Nanobody design against an Anaerococcus tetradius N-acetyltransferase domain protein

The target was an N-acetyltransferase domain-containing protein from Anaerococcus tetradius, possibly a single domain of it. Its binding site combined an aromatic helical patch with a glutamate-rich surface of strands and neighbouring turns. All structures and binding effects described here were inferred by computation, and none was measured.

Target sequence: MQFSKVKCLGFASYFSFWVKEKRGDKMDIRIIFNEEEQEAQAFDGEKKIGYCQYEKEDGIYKLTHTVVDKAYGGRGLAGSLLDCLVDHFRSSKKKILPICSYAVKKFDNDKKYADVDARN

Starting nanobody: QVQLQESGGGLVQAGGSLRLSCAAAGRTSSIVQNGWFRQAPGKEREFVGTMARLGGSTYYADSVKGRFIISRDNAKNTVYLQMNSLKPEDTAVYYCAARGVKRGSLEPEVYWGQGTQVTVSS

Numbering runs sequentially along each chain, without an antibody scheme. In the starting model, the binder's CDR1 met target Asn34, Glu36 and Glu37, and CDR2 lay against target Phe43 and Glu46. CDR3 stretched from target Trp18 past Lys48 and Tyr51 to Glu55. Each mutant was made from, and compared with, the baseline, meaning the best design at that point.

The binder with R103F was predicted to be a far weaker hit than the baseline. Binder Arg103, in CDR3, had formed a salt bridge with target Glu55 and hydrogen bonds to the backbone of target Glu37, Gln38 and Tyr54. A phenyl ring can supply neither, which probably explains why the mutant could not be placed reliably.

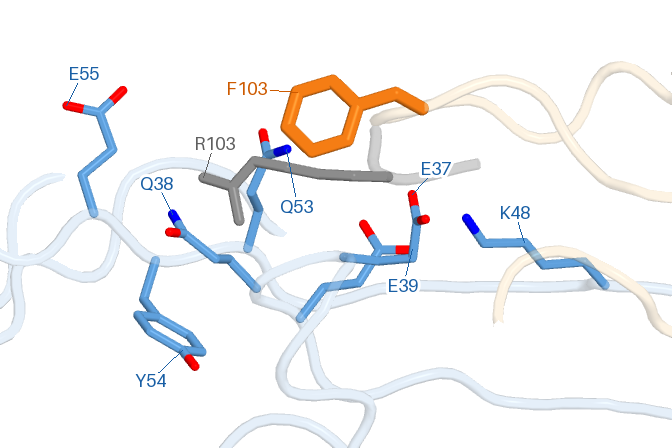
R103F near target Glu37, Gln38, Tyr54 and Glu55, with the old side chain gray, the new one orange and target residues blue. The close-ups each come from a single predicted structure, whose polar contacts are dashed; the description keeps to bonds found in a majority of the models.

Introduced into CDR3, K102P was a neutral change for predicted binding and was not kept. Proline preserved the backbone hydrogen bond to target Lys48, suggesting that the lysine side chain was dispensable. CDR1 lost some hydrogen bonds to target Asn34 and Glu36 while gaining bonding to Glu37.

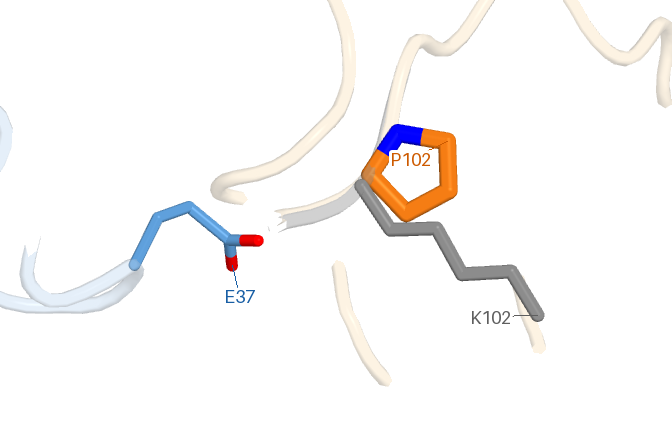
K102P beside target Glu37.

G55R, in CDR2, was computed to stabilize binding and became part of the baseline. Glycine had only grazed target Arg30, whereas arginine reached target Asp28 to form a salt bridge. That pairing may have outweighed the cost of bringing a positive charge near Arg30.

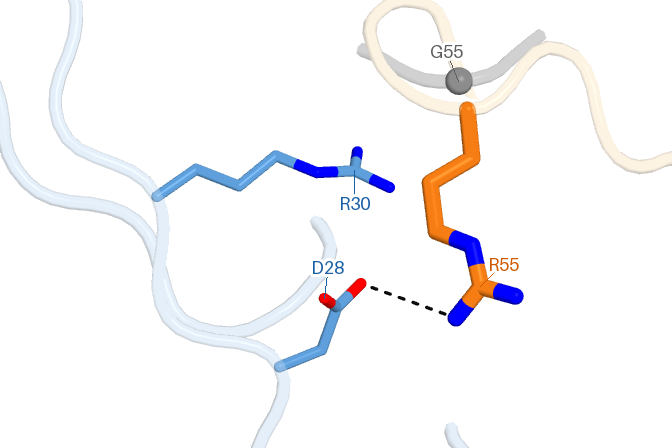
G55R with target Asp28 and Arg30.

The V110F mutant was a comparable hit to the baseline in the predictions, so valine stayed. At this CDR3 position valine had touched target Phe11, and the larger ring also reached Phe15 and Trp18. Fuller coverage of the aromatic patch brought no evident benefit, even alongside a new salt bridge from binder Arg55 to target Glu21.

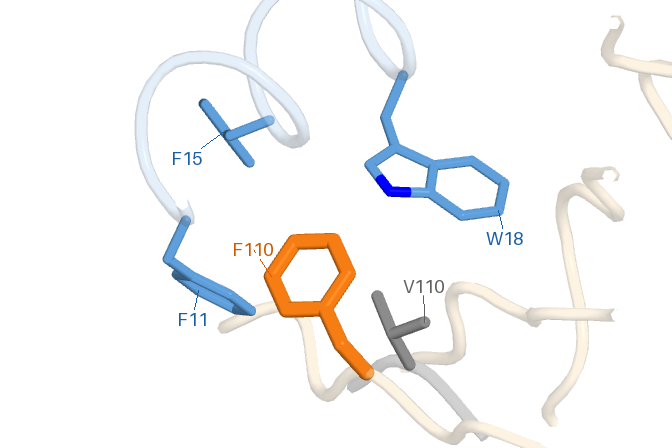
V110F with target Phe11, Phe15 and Trp18.

At the same position, V110L was neutral for modelled binding and was set aside. Leucine traded the contact with target Phe11 for contact with Trp18. The position seemed to accept hydrophobic side chains of several sizes.

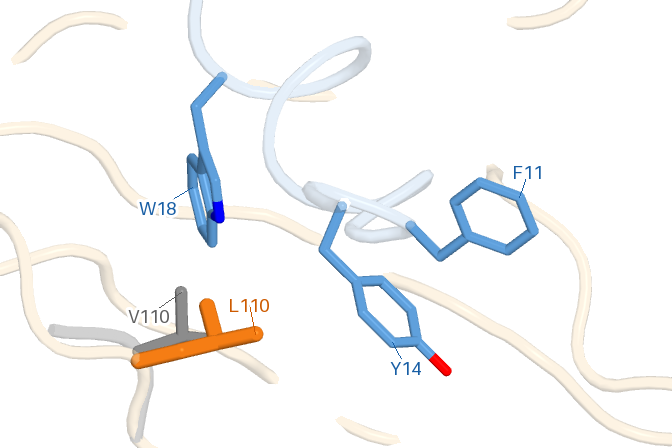
V110L with target Phe11, Tyr14 and Trp18.

For G104I, the computed verdict was strongly destabilizing. The backbone of binder Gly104, in CDR3, had hydrogen-bonded to target Glu39 and Tyr51, and with isoleucine no dependable binding arrangement emerged. A branched side chain plausibly could not fit where the loop ran so close to the target.

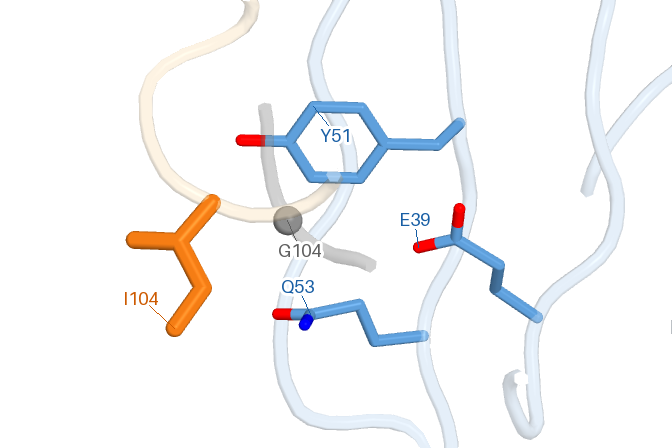
G104I laid onto the baseline pose, with target Glu39, Tyr51 and Gln53.

The binder with Q33Y was expected to bind about as well as the baseline, and glutamine was retained. In CDR1, tyrosine kept the contact with target Trp18, hydrogen-bonded to its backbone and leaned against target Glu46. Binder Arg99 meanwhile lost its hydrogen bond to the Glu46 backbone, and the rearrangement gave no net gain.

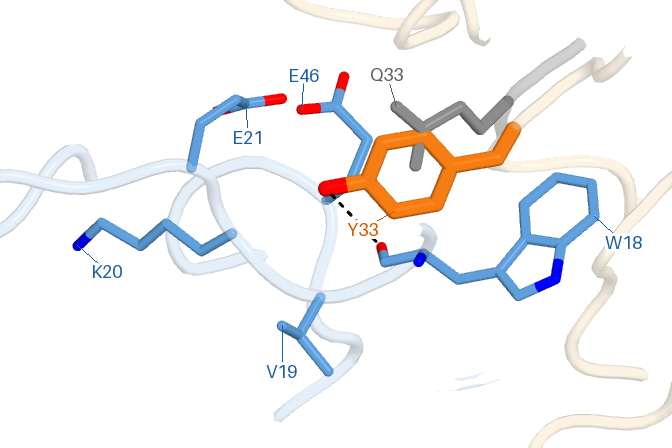
Q33Y with target Trp18, Glu21 and Glu46.

Introduced into the baseline, G104A was a large setback for predicted binding. The backbone hydrogen bonds to target Glu39 and Tyr51 survived, so the contacts did not explain the result. Taken with isoleucine, it suggested that even a methyl group crowded this spot, or that the loop needed a conformation easiest for glycine.

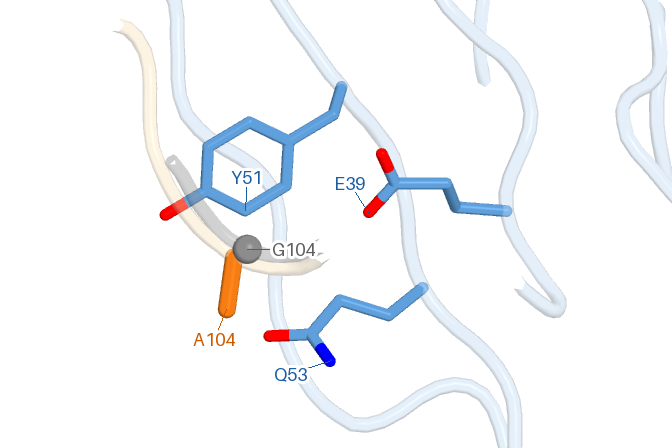
G104A with target Glu39, Tyr51 and Gln53.

L106I was modelled as destabilizing for binding. In CDR3, leucine had rested against target Lys48, Ile49, Gly50, Tyr51 and Asp69, and isoleucine kept all but Gly50. Since the two are alike in size and hydrophobicity, the loss probably reflected shape, with isoleucine branching closer to the backbone.

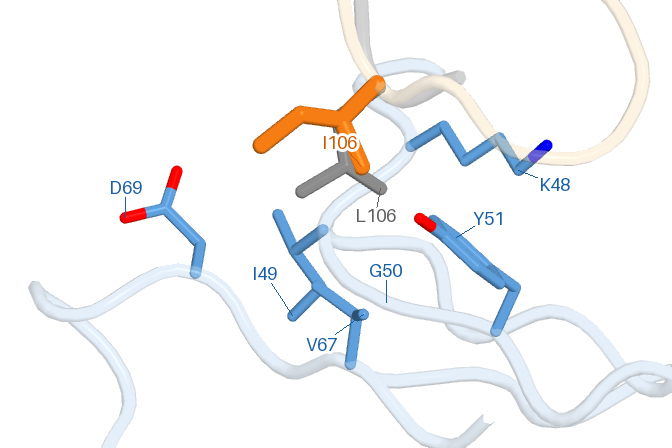
L106I with target Lys48, Ile49, Gly50, Tyr51 and Asp69.

The R103H mutant was a weaker predicted hit than the baseline. Histidine stayed against target Glu37 and kept its main-chain hydrogen bond there, but lost the Glu55 salt bridge and arginine's side-chain bonds to the target backbone. Like phenylalanine, it apparently lacked the reach and steady positive charge suited to this acidic surface.

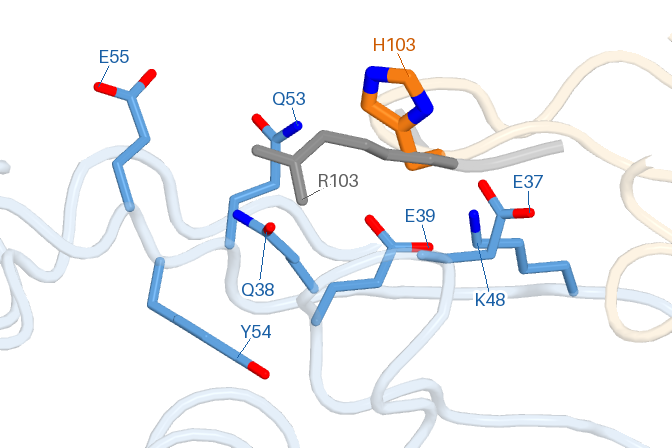
R103H with target Glu37, Gln38, Tyr54 and Glu55.

In CDR1, S29L was a setback for computed binding. Serine had used both its hydroxyl and its backbone to bond with target Asn34 and Glu36, while leucine merely brushed Glu37. A bulky nonpolar group seemed poorly matched to this polar spot.

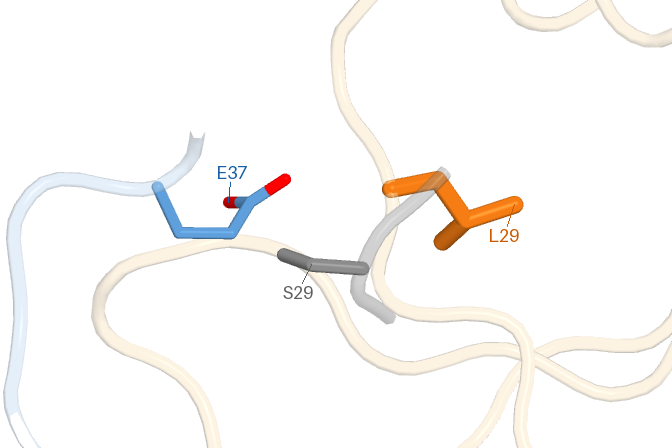
S29L near target Glu37, with the baseline binder laid onto the mutant's pose.

The predicted verdict on P108G was strongly destabilizing. This CDR3 proline had lain against target Phe15, and glycine made no lasting contact. Binder Ser29 also lost hydrogen bonds to target Asn34 and Glu36, although new contacts appeared elsewhere. Exchanging a rigid ring for a flexible residue may have cost both hydrophobic contact and loop shape.

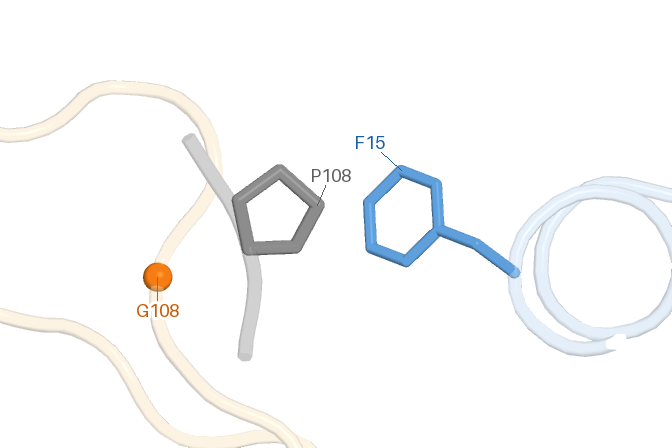
P108G beside target Phe15.

The binder with R27Y was modelled as a weaker hit than the baseline. Tyrosine remained against target Glu36, but this CDR1 position lost its hydrogen bond to the Glu36 backbone and its salt bridge with Glu37. Positive charge again appeared useful opposite the glutamates.

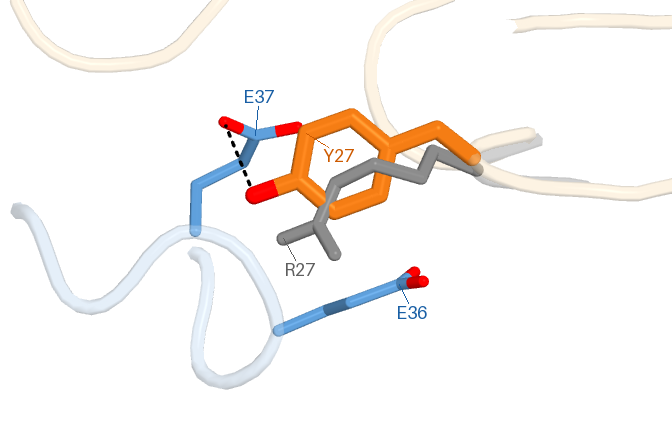
R27Y with target Glu36 and Glu37.

Placed just before it in CDR1, G26L was neutral for predicted binding and was not adopted. Leucine, like glycine, hardly reached target Glu36. Binder Arg27 and Thr28 gained backbone hydrogen bonds to that glutamate without shifting the outcome.

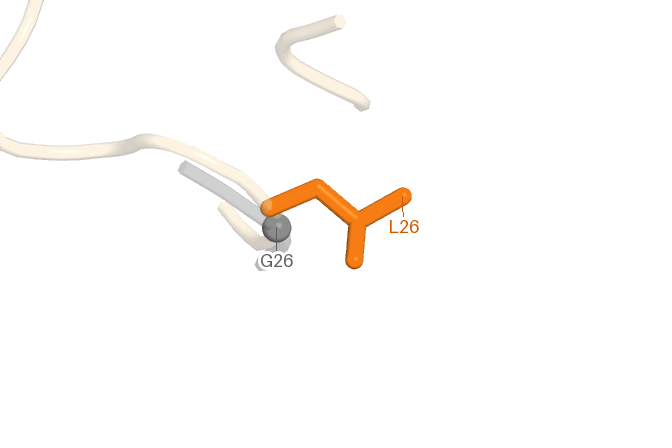
G26L, with no target residue close enough to be drawn.

R99D, in CDR3, was computed to destabilize binding. Arginine had lain along target Phe15 and Trp18 and bonded to the Glu46 backbone. Aspartate held no stable contact, the binder shifted, and its framework residues Phe47 and Trp112 parted from target Phe17 and Tyr14, respectively. A short acidic side chain was probably unable to cover the aromatic patch.

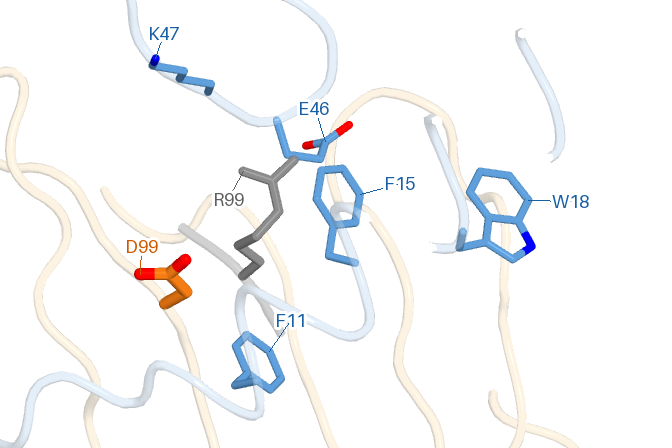
R99D with target Phe15, Trp18 and Glu46.

The K102G mutant was a stronger predicted hit than the baseline and replaced it. The backbone hydrogen bond to target Lys48 persisted, and binder Arg99 lost its bond to the target Glu46 backbone, so the contacts did not account for the gain. Because proline had also removed the charge without benefit, glycine's small size or backbone freedom seemed the likelier cause.

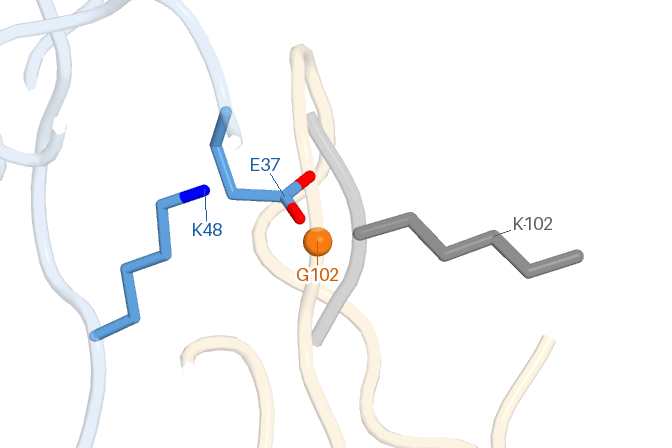
K102G with target Glu37 and Lys48.

Introduced into this baseline, G104P was a large setback for predicted binding. Where glycine had bonded to target Glu39 and Tyr51, the mutant gave no trustworthy bound structure. Proline lacks an amide hydrogen and, like alanine and isoleucine, adds bulk and restricts the backbone, any of which could have contributed.

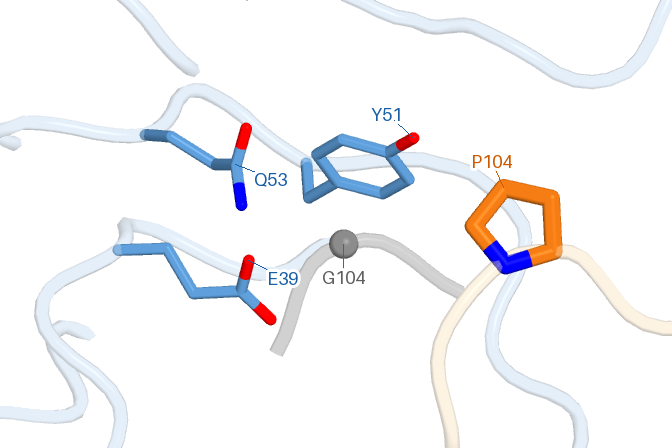
G104P laid onto the baseline pose, with target Glu39, Tyr51 and Gln53.

The best design overall was G55R/K102G. It was predicted to bind far better than the starting nanobody, with moderate confidence in the modelled interface. In that model, binder Arg53, Leu54 and Arg55 made backbone hydrogen bonds to target Glu46. The salt bridge to target Asp28 was absent, leaving the reason for the benefit of G55R uncertain.

Final nanobody: QVQLQESGGGLVQAGGSLRLSCAAAGRTSSIVQNGWFRQAPGKEREFVGTMARLRGSTYYADSVKGRFIISRDNAKNTVYLQMNSLKPEDTAVYYCAARGVGRGSLEPEVYWGQGTQVTVSS

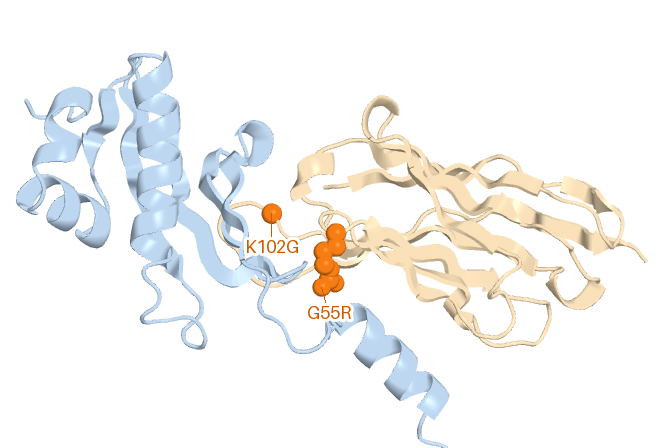
The whole final complex, with the target pale blue, the binder pale orange and the G55R/K102G changes as orange spheres.

The predictions favored a binder anchored through CDR3: a long, positive Arg103 facing target Glu55 and nearby backbone, Gly104 close against target Glu39 and Tyr51, and Leu106 over the target stretch from Lys48 to Tyr51. They also favored keeping binder Arg99 and Pro108, which had met the aromatic patch, and a positive Arg27 and small, polar Ser29 opposite target Asn34, Glu36 and Glu37. Arginine was preferred at binder position 55 and glycine at 102, while extra bulk at 26, 33 and 110 was tolerated without gain. The changes they argued against were rings in place of Arg27 or Arg103, an acid at 99, a bulky hydrophobe at 29, isoleucine at 106, glycine at 108, and every replacement tried for Gly104.